# Redesigning a Nanobody Against a DUF192 Domain-Containing Protein, One Substitution Round at a Time

Target, a DUF192 domain-containing protein from Acetoanaerobium: MKLQNSKGKIIIDDLEIYDTFLKRLKGLMFKNEIPNSYAVLITPCSSIHTFFMKFEIGVIYLDKDNTVVKFTSSMKPFRLGPFVKQASKVIEYDSKKTTIELKKGDKLYLI

Starting nanobody, the first parent sequence (residues counted straight along the chain): EVQLVESGGGLVQAGGSLRLSCVASGISLDFSVNAWYRQPPGNERDWVATIIDKNISSADSVKGRFTVSRDNAKNTLYLQMNSLEPEDTATYYCWDNQSQIWGQGTLVTVSS

The predicted pose of the binder on its target:
């Protein structure tokens, strides 16, 4: 799948859905790297951590309508993220390989 | 109801050792990510150590001195603290990723 902004720009070319118990629990832990323009969408999800991560991630918090409710452009390994009450999904990508600029209220599309 | 209950804190002299326990009820710690945090007086909570399965990691300030472990049969997370220093004085909290729950904390005071 791809992630598209409201202006029609593809901001992630390869989006993988993590919706099973083990995939949601493990996320990207222990992975040495992920590609440029690759992300995982974790659903349901309202909070994340970066324990056992090997690279910095950007974190996009989405509500049920895929509207951005919080955006963290870079988060270091071994950190706790906030609990985001309005979020039902979270997208994680490598913040050093992929540059994304978003603000609260932006609408995103999975295509 | 999910609960985490820490115990084993107390007053200890510098150079001493303590083992903290965190007993979980209402949820199994198996397969989960668990962590210890500490809050020094008047300060923010700081990460201490984290465990998932056989993988452990700890903060640089406690490496070689503190060891996290888990006994799944007893549903208990442990923190073995050795070579304690006055700077280790804090309230120690356990955390569970699956439930997103913190314990109430156990106080450790290290005197010189």
């Amino acid at each position: 799948m791809k992630l598209q902004n409201s202006k029609g720009k593809i901001i992630i070319d390869d989006l993988e859905i993590y919706d099973t118990f083990l995939k949601r629990l493990k996320g990207l832990m222990f992975k040495n790297e992920i590609p440029n323009s690759y992300a995982v969408l974790i659903t349901p999800c309202s909070s994340i951590h970066t324990f056992f991560m090997k690279f910095e991630i950007g974190v996009i918090y989405l509500d049920k309508d895929n509207t951005v409710v919080k955006f963290t452009s870079s988060m270091k390994p071994f950190r706790l993220g906030p609990f985001v009450k309005q979020a039902s999904k979270v997208i994680e990508y490598d913040s050093k390989k992929t540059t994304i600029e978003l603000k609260k209220g932006d609408k995103l599309y999975l295509i | 109801e999910v609960q985490l209950v820490e115990s084993g804190g107390g007053l200890v002299q510098a150079g001493g050792s303590l083992r903290l326990s965190c007993v979980a009820s209402g949820i199994s710690l198996d397969f989960s990510v668990n962590a210890w945090y500490r809050q020094p007086p008047g300060n923010e909570r700081d990460w201490v150590a984290t465990i998932i399965d056989k993988n452990i990691s700890s903060a640089d300030s406690v490496k070689g001195r503190f060891t996290v472990s888990r006994d799944n049969a007893k549903n208990t997370l442990y923190l073995q603290m050795n070579s304690l220093e006055p700077e280790d004085t804090a309230t120690y909290y356990c955390w569970d990723n699956q439930s997103q729950i913190w314990g109430q904390g156990t106080l450790v005071t290290v005197s010189s």

Every structure and every binding outcome below is a computer prediction; none of it comes from an experiment.

## Round 1: p.Ser57Tyr

Residue 57 sits in CDR2 of the nanobody. What happens when its small, polar serine gives way to tyrosine, which is large and aromatic?

Result: The variant comes out behind in the prediction, and the parent sequence stays as it is. In the parent, Ser57 rests against Phe52 and Phe78 of the target. With Tyr57 the model finds no placement it can trust, so there are no new contacts to read. A likely reason is size: tyrosine may be too bulky for the space beside these two phenylalanines.

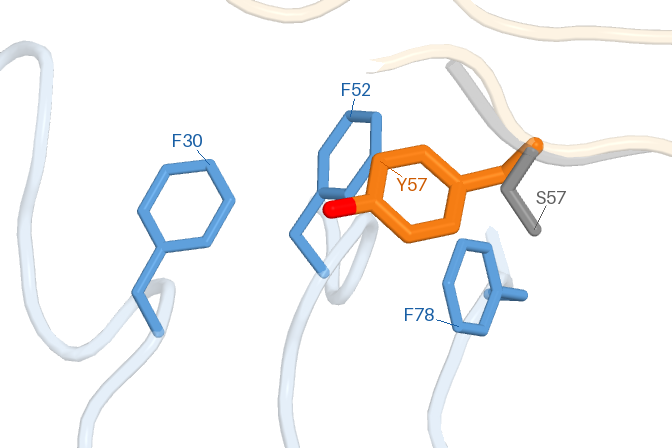
Close-up of p.Ser57Tyr, laid onto the earlier design's pose, with the old side chain in gray, the new one in orange and the target's Phe30, Phe52 and Phe78 in blue. In every panel, a dashed line is a polar contact in that particular model; only those that persist from model to model count as bonds in the text.

## Round 2: p.Asn55Leu

Also in CDR2, Asn55 is polar. Does a greasy leucine of similar size serve better here?

Result: No, this substitution is predicted to diminish binding, and the parent sequence is kept. Asn55 lies against the target's Phe30 and Phe52, and the model cannot settle Leu55 into a dependable position. On paper a hydrophobic side chain suits two phenylalanines, so the old contacts don't explain the loss. Perhaps the site favors some polarity, but that is only a guess.

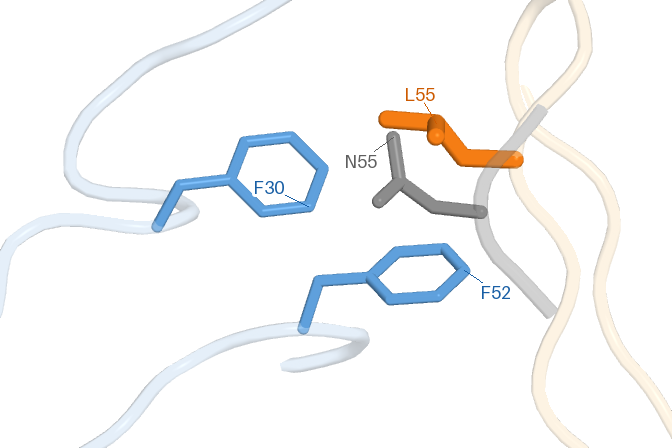
Close-up of p.Asn55Leu beside the target's Phe30 and Phe52.

## Round 3: p.Ser57Gly

Position 57 comes up again, this time in the other direction. What does the nanobody gain or lose when Ser57 is cut back to glycine, which has no side chain beyond a hydrogen?

Result: The modelled interaction gets stronger, and p.Ser57Gly joins the parent sequence. This happens even though contact shrinks: Ser57 sits firmly against the target's Phe52 and Phe78, while Gly57 only skims them. The gain probably reflects relief from crowding, which agrees with the poor showing of tyrosine at the same position.

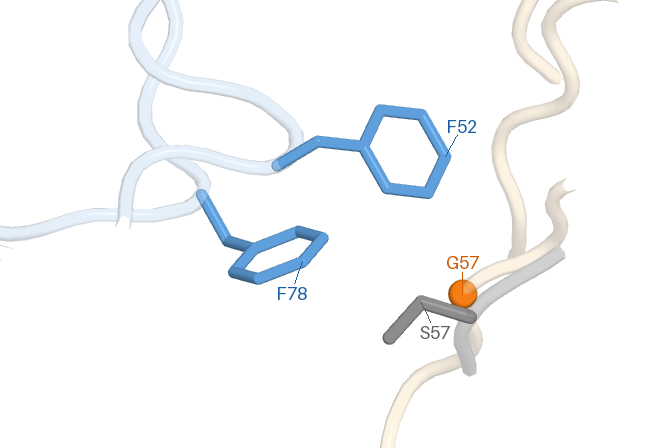
Close-up of p.Ser57Gly beside the target's Phe52 and Phe78.

## Round 4: p.Ile51Leu

Isoleucine and leucine are equally large and equally hydrophobic. Does it matter which one occupies position 51 in CDR2?

Result: By the model it matters a great deal. The variant is much less likely to bind, and the parent sequence is unchanged. Ile51 makes only slight contact with the target's Phe52, and Leu51 has no reliable modelled position. Since size and greasiness are matched, neither accounts for so large a drop, and the contacts leave it unexplained.

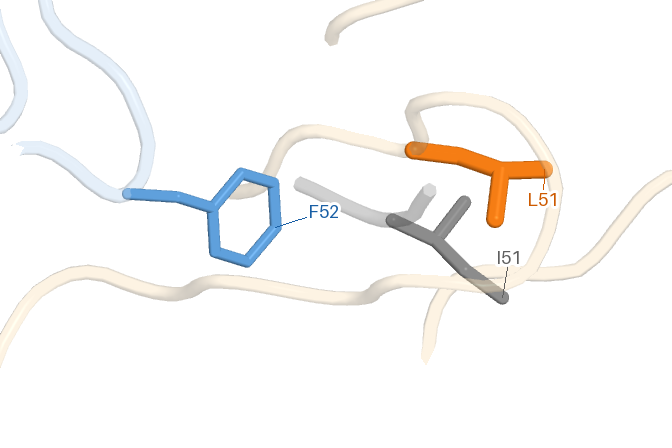
Close-up of p.Ile51Leu beside the target's Phe52.

## Round 5: p.Ser32Tyr

Ser32 belongs to CDR1. Can a big aromatic tyrosine do more than this small polar residue?

Result: The variant falls far behind the parent sequence in silico, so Ser32 remains. In the parent, Ser32 makes light contact with Leu25 of the target, and the model gives Tyr32 no firm position. Tyrosine's bulk may be hard to accommodate at this spot, although one light contact is thin evidence for such a large effect.

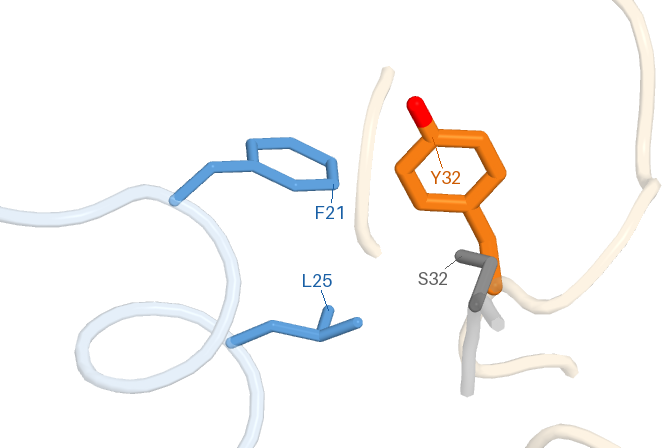
Close-up of p.Ser32Tyr beside the target's Phe21 and Leu25.

## Round 6: p.Ile51Tyr

Back at position 51 in CDR2, is an aromatic side chain a better partner than isoleucine?

Result: Binding is predicted to weaken severely, and the parent sequence carries on with Ile51. The old residue has just a slight contact with the target's Phe52, and the new one cannot be placed with confidence. Tyrosine is larger than isoleucine, which may contribute, but equal-sized leucine fails here too, so bulk cannot be the whole story.

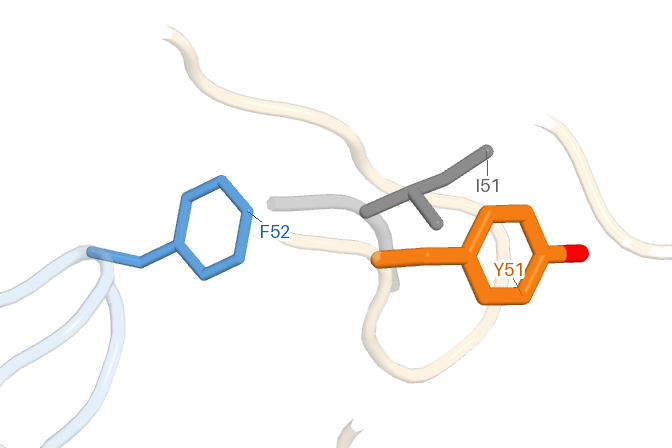
Close-up of p.Ile51Tyr beside the target's Phe52.

## Round 7: p.Ser32Gly

If tyrosine is one extreme at CDR1 position 32, glycine is the other. Does removing the serine side chain help?

Result: This round also ends well behind in the prediction, and Ser32 stays in the parent sequence. The light contact between Ser32 and the target's Leu25 is all there is to lose, and Gly32 gets no trustworthy placement. Glycine lacks serine's small polar group, yet that single contact seems too minor to explain the size of the drop.

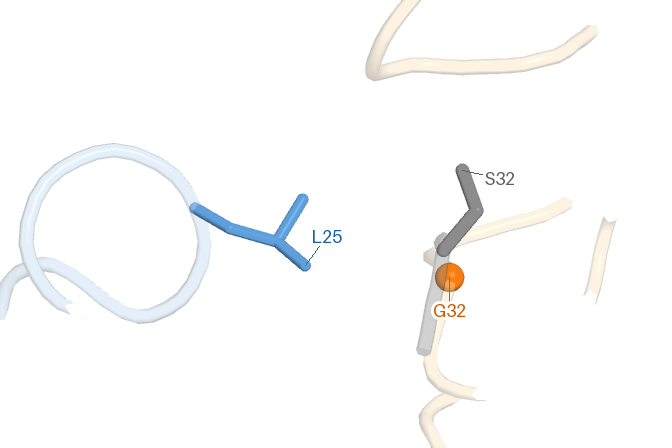
Close-up of p.Ser32Gly, laid onto the earlier design's pose, beside the target's Leu25.

## Round 8: p.Phe31Asn

Phe31, next door in CDR1, is large and aromatic. What if a smaller, polar asparagine takes its place?

Result: The model sees no clear difference, and the parent sequence is retained. Phe31 makes only light contact with the target's Leu25, and Asn31 does the same. Elsewhere, the nanobody's Gln98 loses its contact with the target's Phe21. The muted outcome fits a side chain that, in this parent, contributes little to the modelled interface.

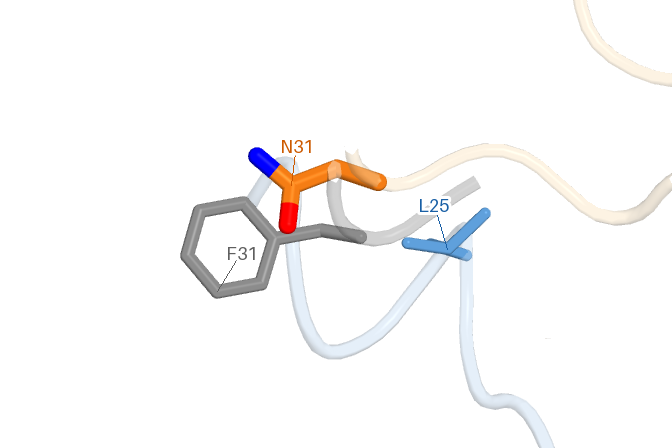
Close-up of p.Phe31Asn beside the target's Leu25.

## Round 9: p.Thr50Glu

Thr50 in CDR2 is modest in size and uncharged. Can a longer, negatively charged glutamate replace it?

Result: The modelled interaction gets far weaker, so the parent sequence keeps Thr50. That threonine lies against Phe51 and Phe52 of the target, and Glu50 has no dependable position in the prediction. Glutamate is both larger and charged, and either property could sit badly against two phenylalanines.

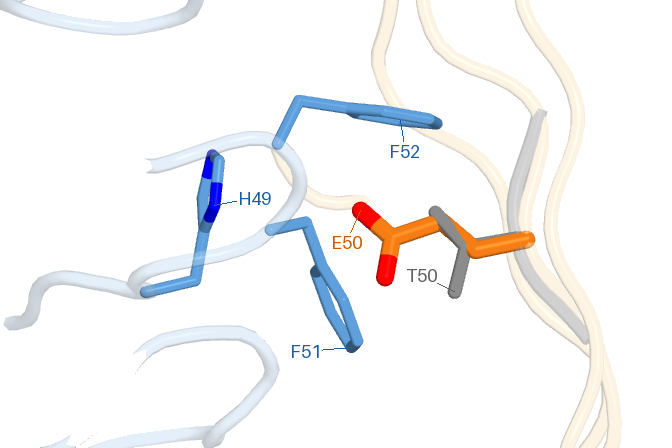
Close-up of p.Thr50Glu, laid onto the earlier design's pose, beside the target's His49, Phe51 and Phe52.

## Round 10: p.Gly57Asp

The parent sequence now has glycine at CDR2 position 57. Does it tolerate aspartate, which is fairly small but negatively charged?

Result: Aspartate underperforms heavily in silico, and Gly57 is kept. Glycine just skims the target's Phe52 and Phe78, while Asp57 cannot be modelled with confidence. A negative charge next to this greasy pair is the probable problem, perhaps made worse by the added side chain.

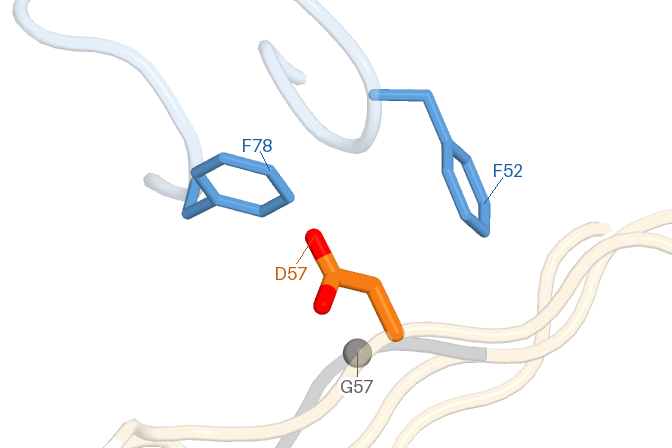
Close-up of p.Gly57Asp beside the target's Phe52 and Phe78.

## Round 11: p.Ile52Tyr + p.Gln100Asn

Two substitutions arrive together. In CDR2, Ile52 becomes the larger, aromatic tyrosine; in CDR3, Gln100 becomes asparagine, which is polar too but shorter. What does the pair do?

Result: The pair comes out far ahead in the prediction and becomes the new parent sequence. Ile52 rests against the target's Phe30 and Phe52; Tyr52 keeps both and adds Met29. Gln100 gives up a hydrogen bond to the target's Ser47, and Asn100 has only slight contact with Ser47 and Phe83. The nanobody's Val33 and Ala35 also gain contact with the target's Phe51. Tyrosine's broad aromatic face plausibly suits this hydrophobic patch, but the round cannot divide the credit between the two changes.

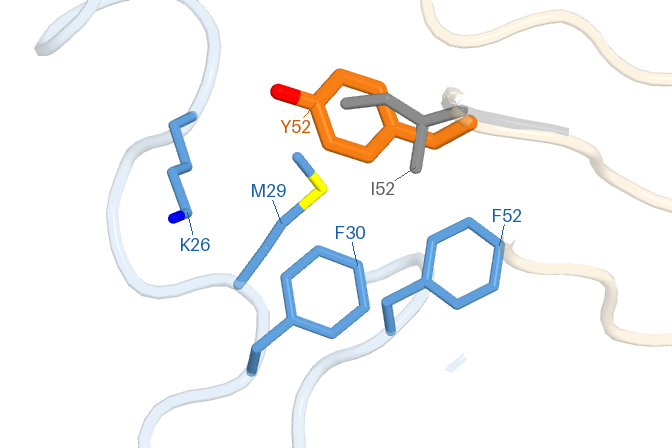
Close-up of p.Ile52Tyr, from the round that also carries p.Gln100Asn, beside the target's Lys26, Met29, Phe30 and Phe52.

## Round 12: p.Asn97Ser

Asn97 sits in CDR3. Is serine, smaller but still polar, a better choice?

Result: Yes, by the model: this substitution is predicted to boost binding, and Ser97 enters the parent sequence. Asn97 has light contact with the target's Leu25 and His49, and Ser97 keeps only the one with His49. Meanwhile the nanobody's Phe31 now settles against the target's Phe21. One possible reading is that a smaller residue at 97 leaves room for that aromatic contact.

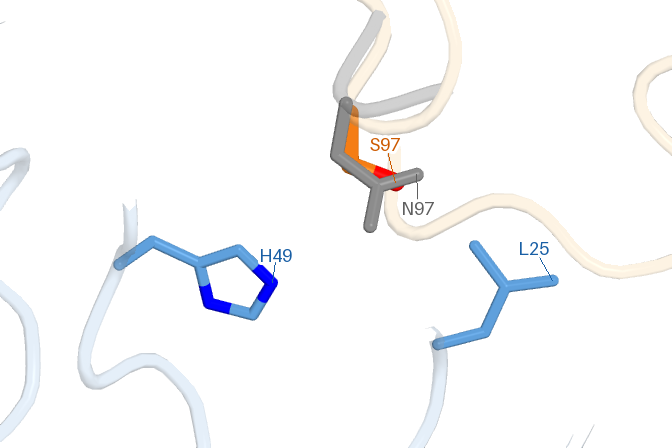
Close-up of p.Asn97Ser beside the target's Leu25 and His49.

## Round 13: p.Ala35Gly + p.Thr50Arg

Here CDR1 loses a methyl group as Ala35 becomes glycine, while CDR2 gains a long, positively charged arginine at position 50. Can the nanobody absorb both?

Result: The double variant is much less likely to bind, by the model, and the parent sequence stands. Ala35 lies against the target's Phe51, and Thr50 against Phe51 and Phe52; neither replacement has a reliable modelled position. Arginine's size and charge may be unwelcome beside the phenylalanines, but the two changes are not tested apart.

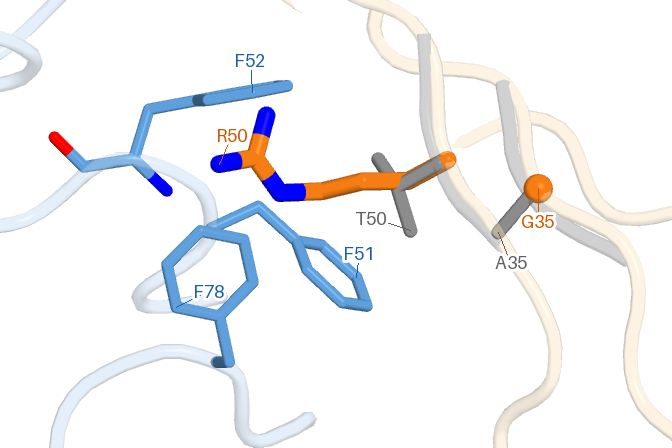
Close-up of p.Thr50Arg and p.Ala35Gly, laid onto the earlier design's pose, beside the target's Phe51, Phe52 and Phe78.

## Round 14: p.Asn55His + p.Gln98Val

In CDR2, Asn55 becomes histidine, a larger polar residue with an aromatic ring. In CDR3, polar Gln98 becomes hydrophobic valine. Do they improve on the parent sequence?

Result: The prediction puts the pair roughly level with the parent sequence, which is therefore kept. His55 holds the same contacts as Asn55, with the target's Phe30 and Phe52. At 98, contact moves from the target's Leu25 to its Phe21, while the nanobody's Phe31 loses Phe21 and Leu22. The contacts gained and lost may roughly cancel out.

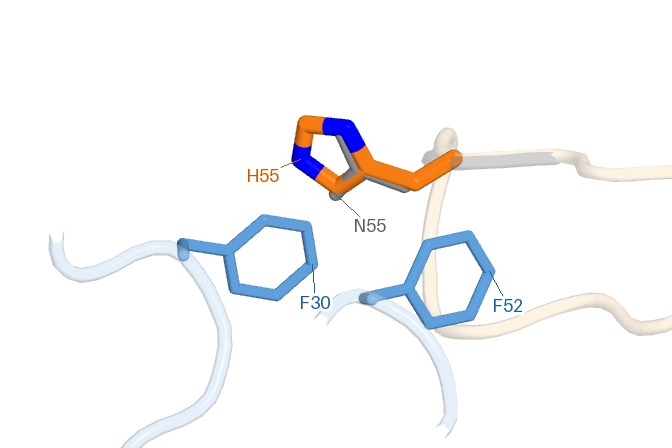
Close-up of p.Asn55His, from the round that also carries p.Gln98Val, beside the target's Phe30 and Phe52.

## Round 15: p.Thr50Leu

Charge is not an issue this time. Does a hydrophobic leucine suit CDR2 position 50 better than threonine?

Result: The variant trails the parent sequence by a wide margin in silico, and Thr50 stays. Threonine's contacts with the target's Phe51 and Phe52 are not replaced by anything the model can place confidently. Leucine is greasy enough for this surface but larger than threonine, so limited space is a reasonable suspicion.

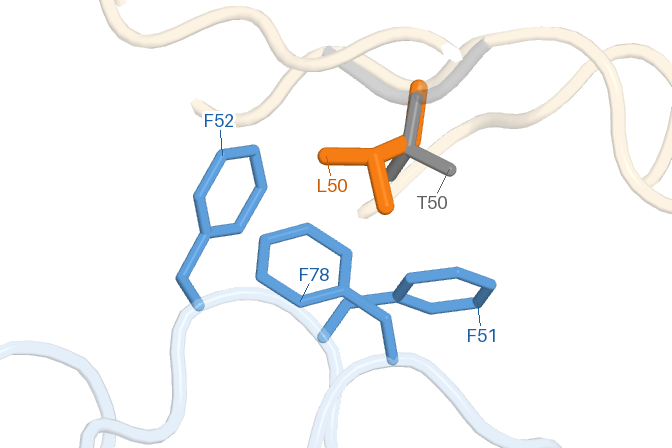
Close-up of p.Thr50Leu, laid onto the earlier design's pose, beside the target's Phe51, Phe52 and Phe78.

## Round 16: p.Tyr52Leu + p.Ser97Thr

Leucine replaces the aromatic Tyr52 in CDR2, and the slightly larger threonine replaces Ser97 in CDR3. Does the interface hold up?

Result: Predicted binding drops sharply, and the parent sequence is unchanged. Surprisingly, Leu52 still reaches the target's Met29, Phe30 and Phe52, and Thr97 keeps its light contact with His49. The one listed loss is between the nanobody's Phe31 and the target's Leu22. Losing the aromatic ring at 52 may matter more than the contacts show, though the pair shares the blame.

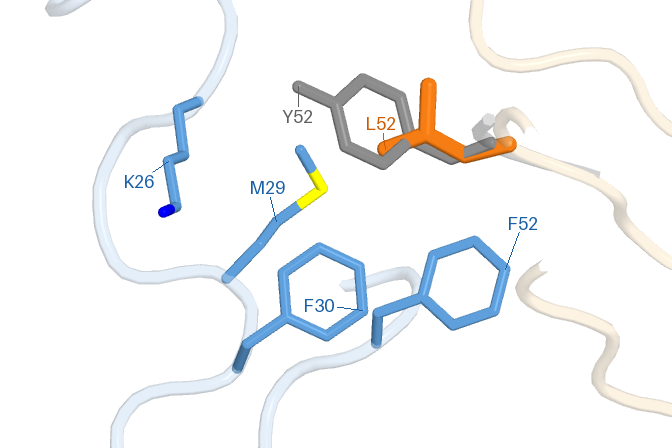
Close-up of p.Tyr52Leu, from the round that also carries p.Ser97Thr, beside the target's Lys26, Met29, Phe30 and Phe52.

## Round 17: p.Phe31Tyr + p.Ile51Thr

Phe31 in CDR1 gains a hydroxyl as tyrosine, and Ile51 in CDR2 becomes the smaller, more polar threonine. Which way does the balance tip?

Result: Neither way, as the model rates the pair about equal to the parent sequence, which is retained. Tyr31 keeps the contacts of Phe31 with the target's Phe21 and Leu22, and Thr51 keeps the slight contact with Phe52. Unchanged contacts fit an unchanged outcome, and tyrosine preserves the aromatic ring.

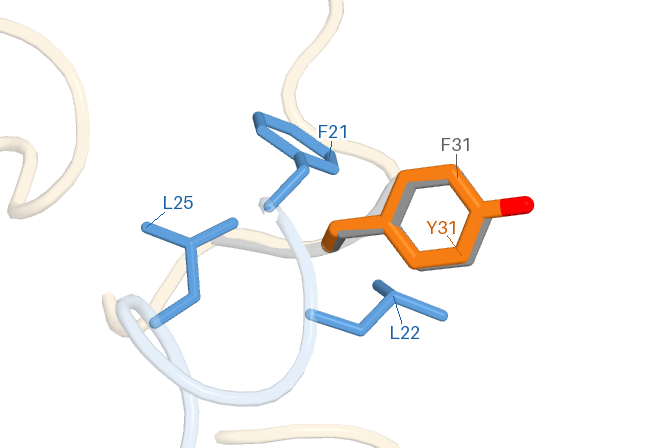
Close-up of p.Phe31Tyr, from the round that also carries p.Ile51Thr, beside the target's Phe21, Leu22 and Leu25.

## The best design

The overall best is the parent sequence set in the p.Asn97Ser round. It carries p.Ser57Gly, p.Ile52Tyr, p.Gln100Asn and p.Asn97Ser, and is predicted to bind far better than the starting nanobody, with a confidently modelled interface.

Best design: EVQLVESGGGLVQAGGSLRLSCVASGISLDFSVNAWYRQPPGNERDWVATIYDKNIGSADSVKGRFTVSRDNAKNTLYLQMNSLEPEDTATYYCWDSQSNIWGQGTLVTVSS

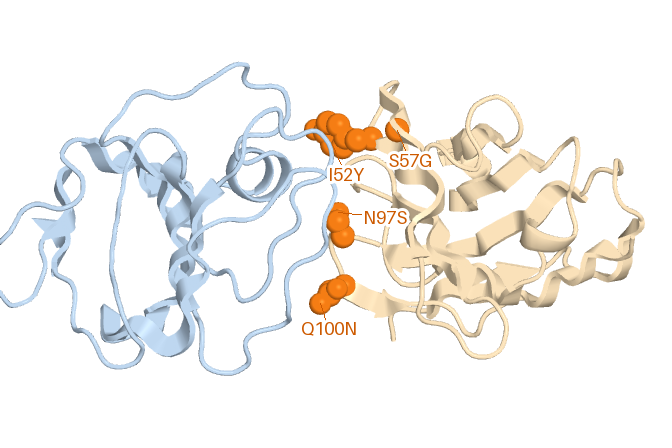
The whole complex, with the target in pale blue, the nanobody in pale orange and the side chains that differ from the start as orange spheres.

## What this target wants from a binder

The target offers a greasy, aromatic surface built around Phe30, Phe51, Phe52, Phe78 and Leu80, with Phe21, Leu22 and Leu25 to one side. The predictions favor meeting it with snug, mostly uncharged side chains.

At position 52, they favor tyrosine over isoleucine or leucine, though both comparisons include a second change. Position 57 wants to be tiny: glycine beats serine, while tyrosine and aspartate lose. Position 50 favors threonine; glutamate and leucine fail alone, and arginine fails alongside another change. Position 55 does well with asparagine, seems to accept histidine, and does poorly with leucine.

Serine is favored at 97 over asparagine, and at 32 over both tyrosine and glycine. Position 51 rejects leucine and tyrosine but appears to tolerate threonine, for reasons the contacts don't reveal. Position 31 is more forgiving, although asparagine was tried there only before Phe31 gained its firmer contacts.

Tyr37, Trp47, Trp95 and Trp102 supply much of the modelled aromatic contact. None of them is varied here, so keeping them is the cautious choice. Above all, the predictions advise against charge or extra bulk beside Phe51, Phe52 and Phe78, and against judging a substitution by its contacts alone.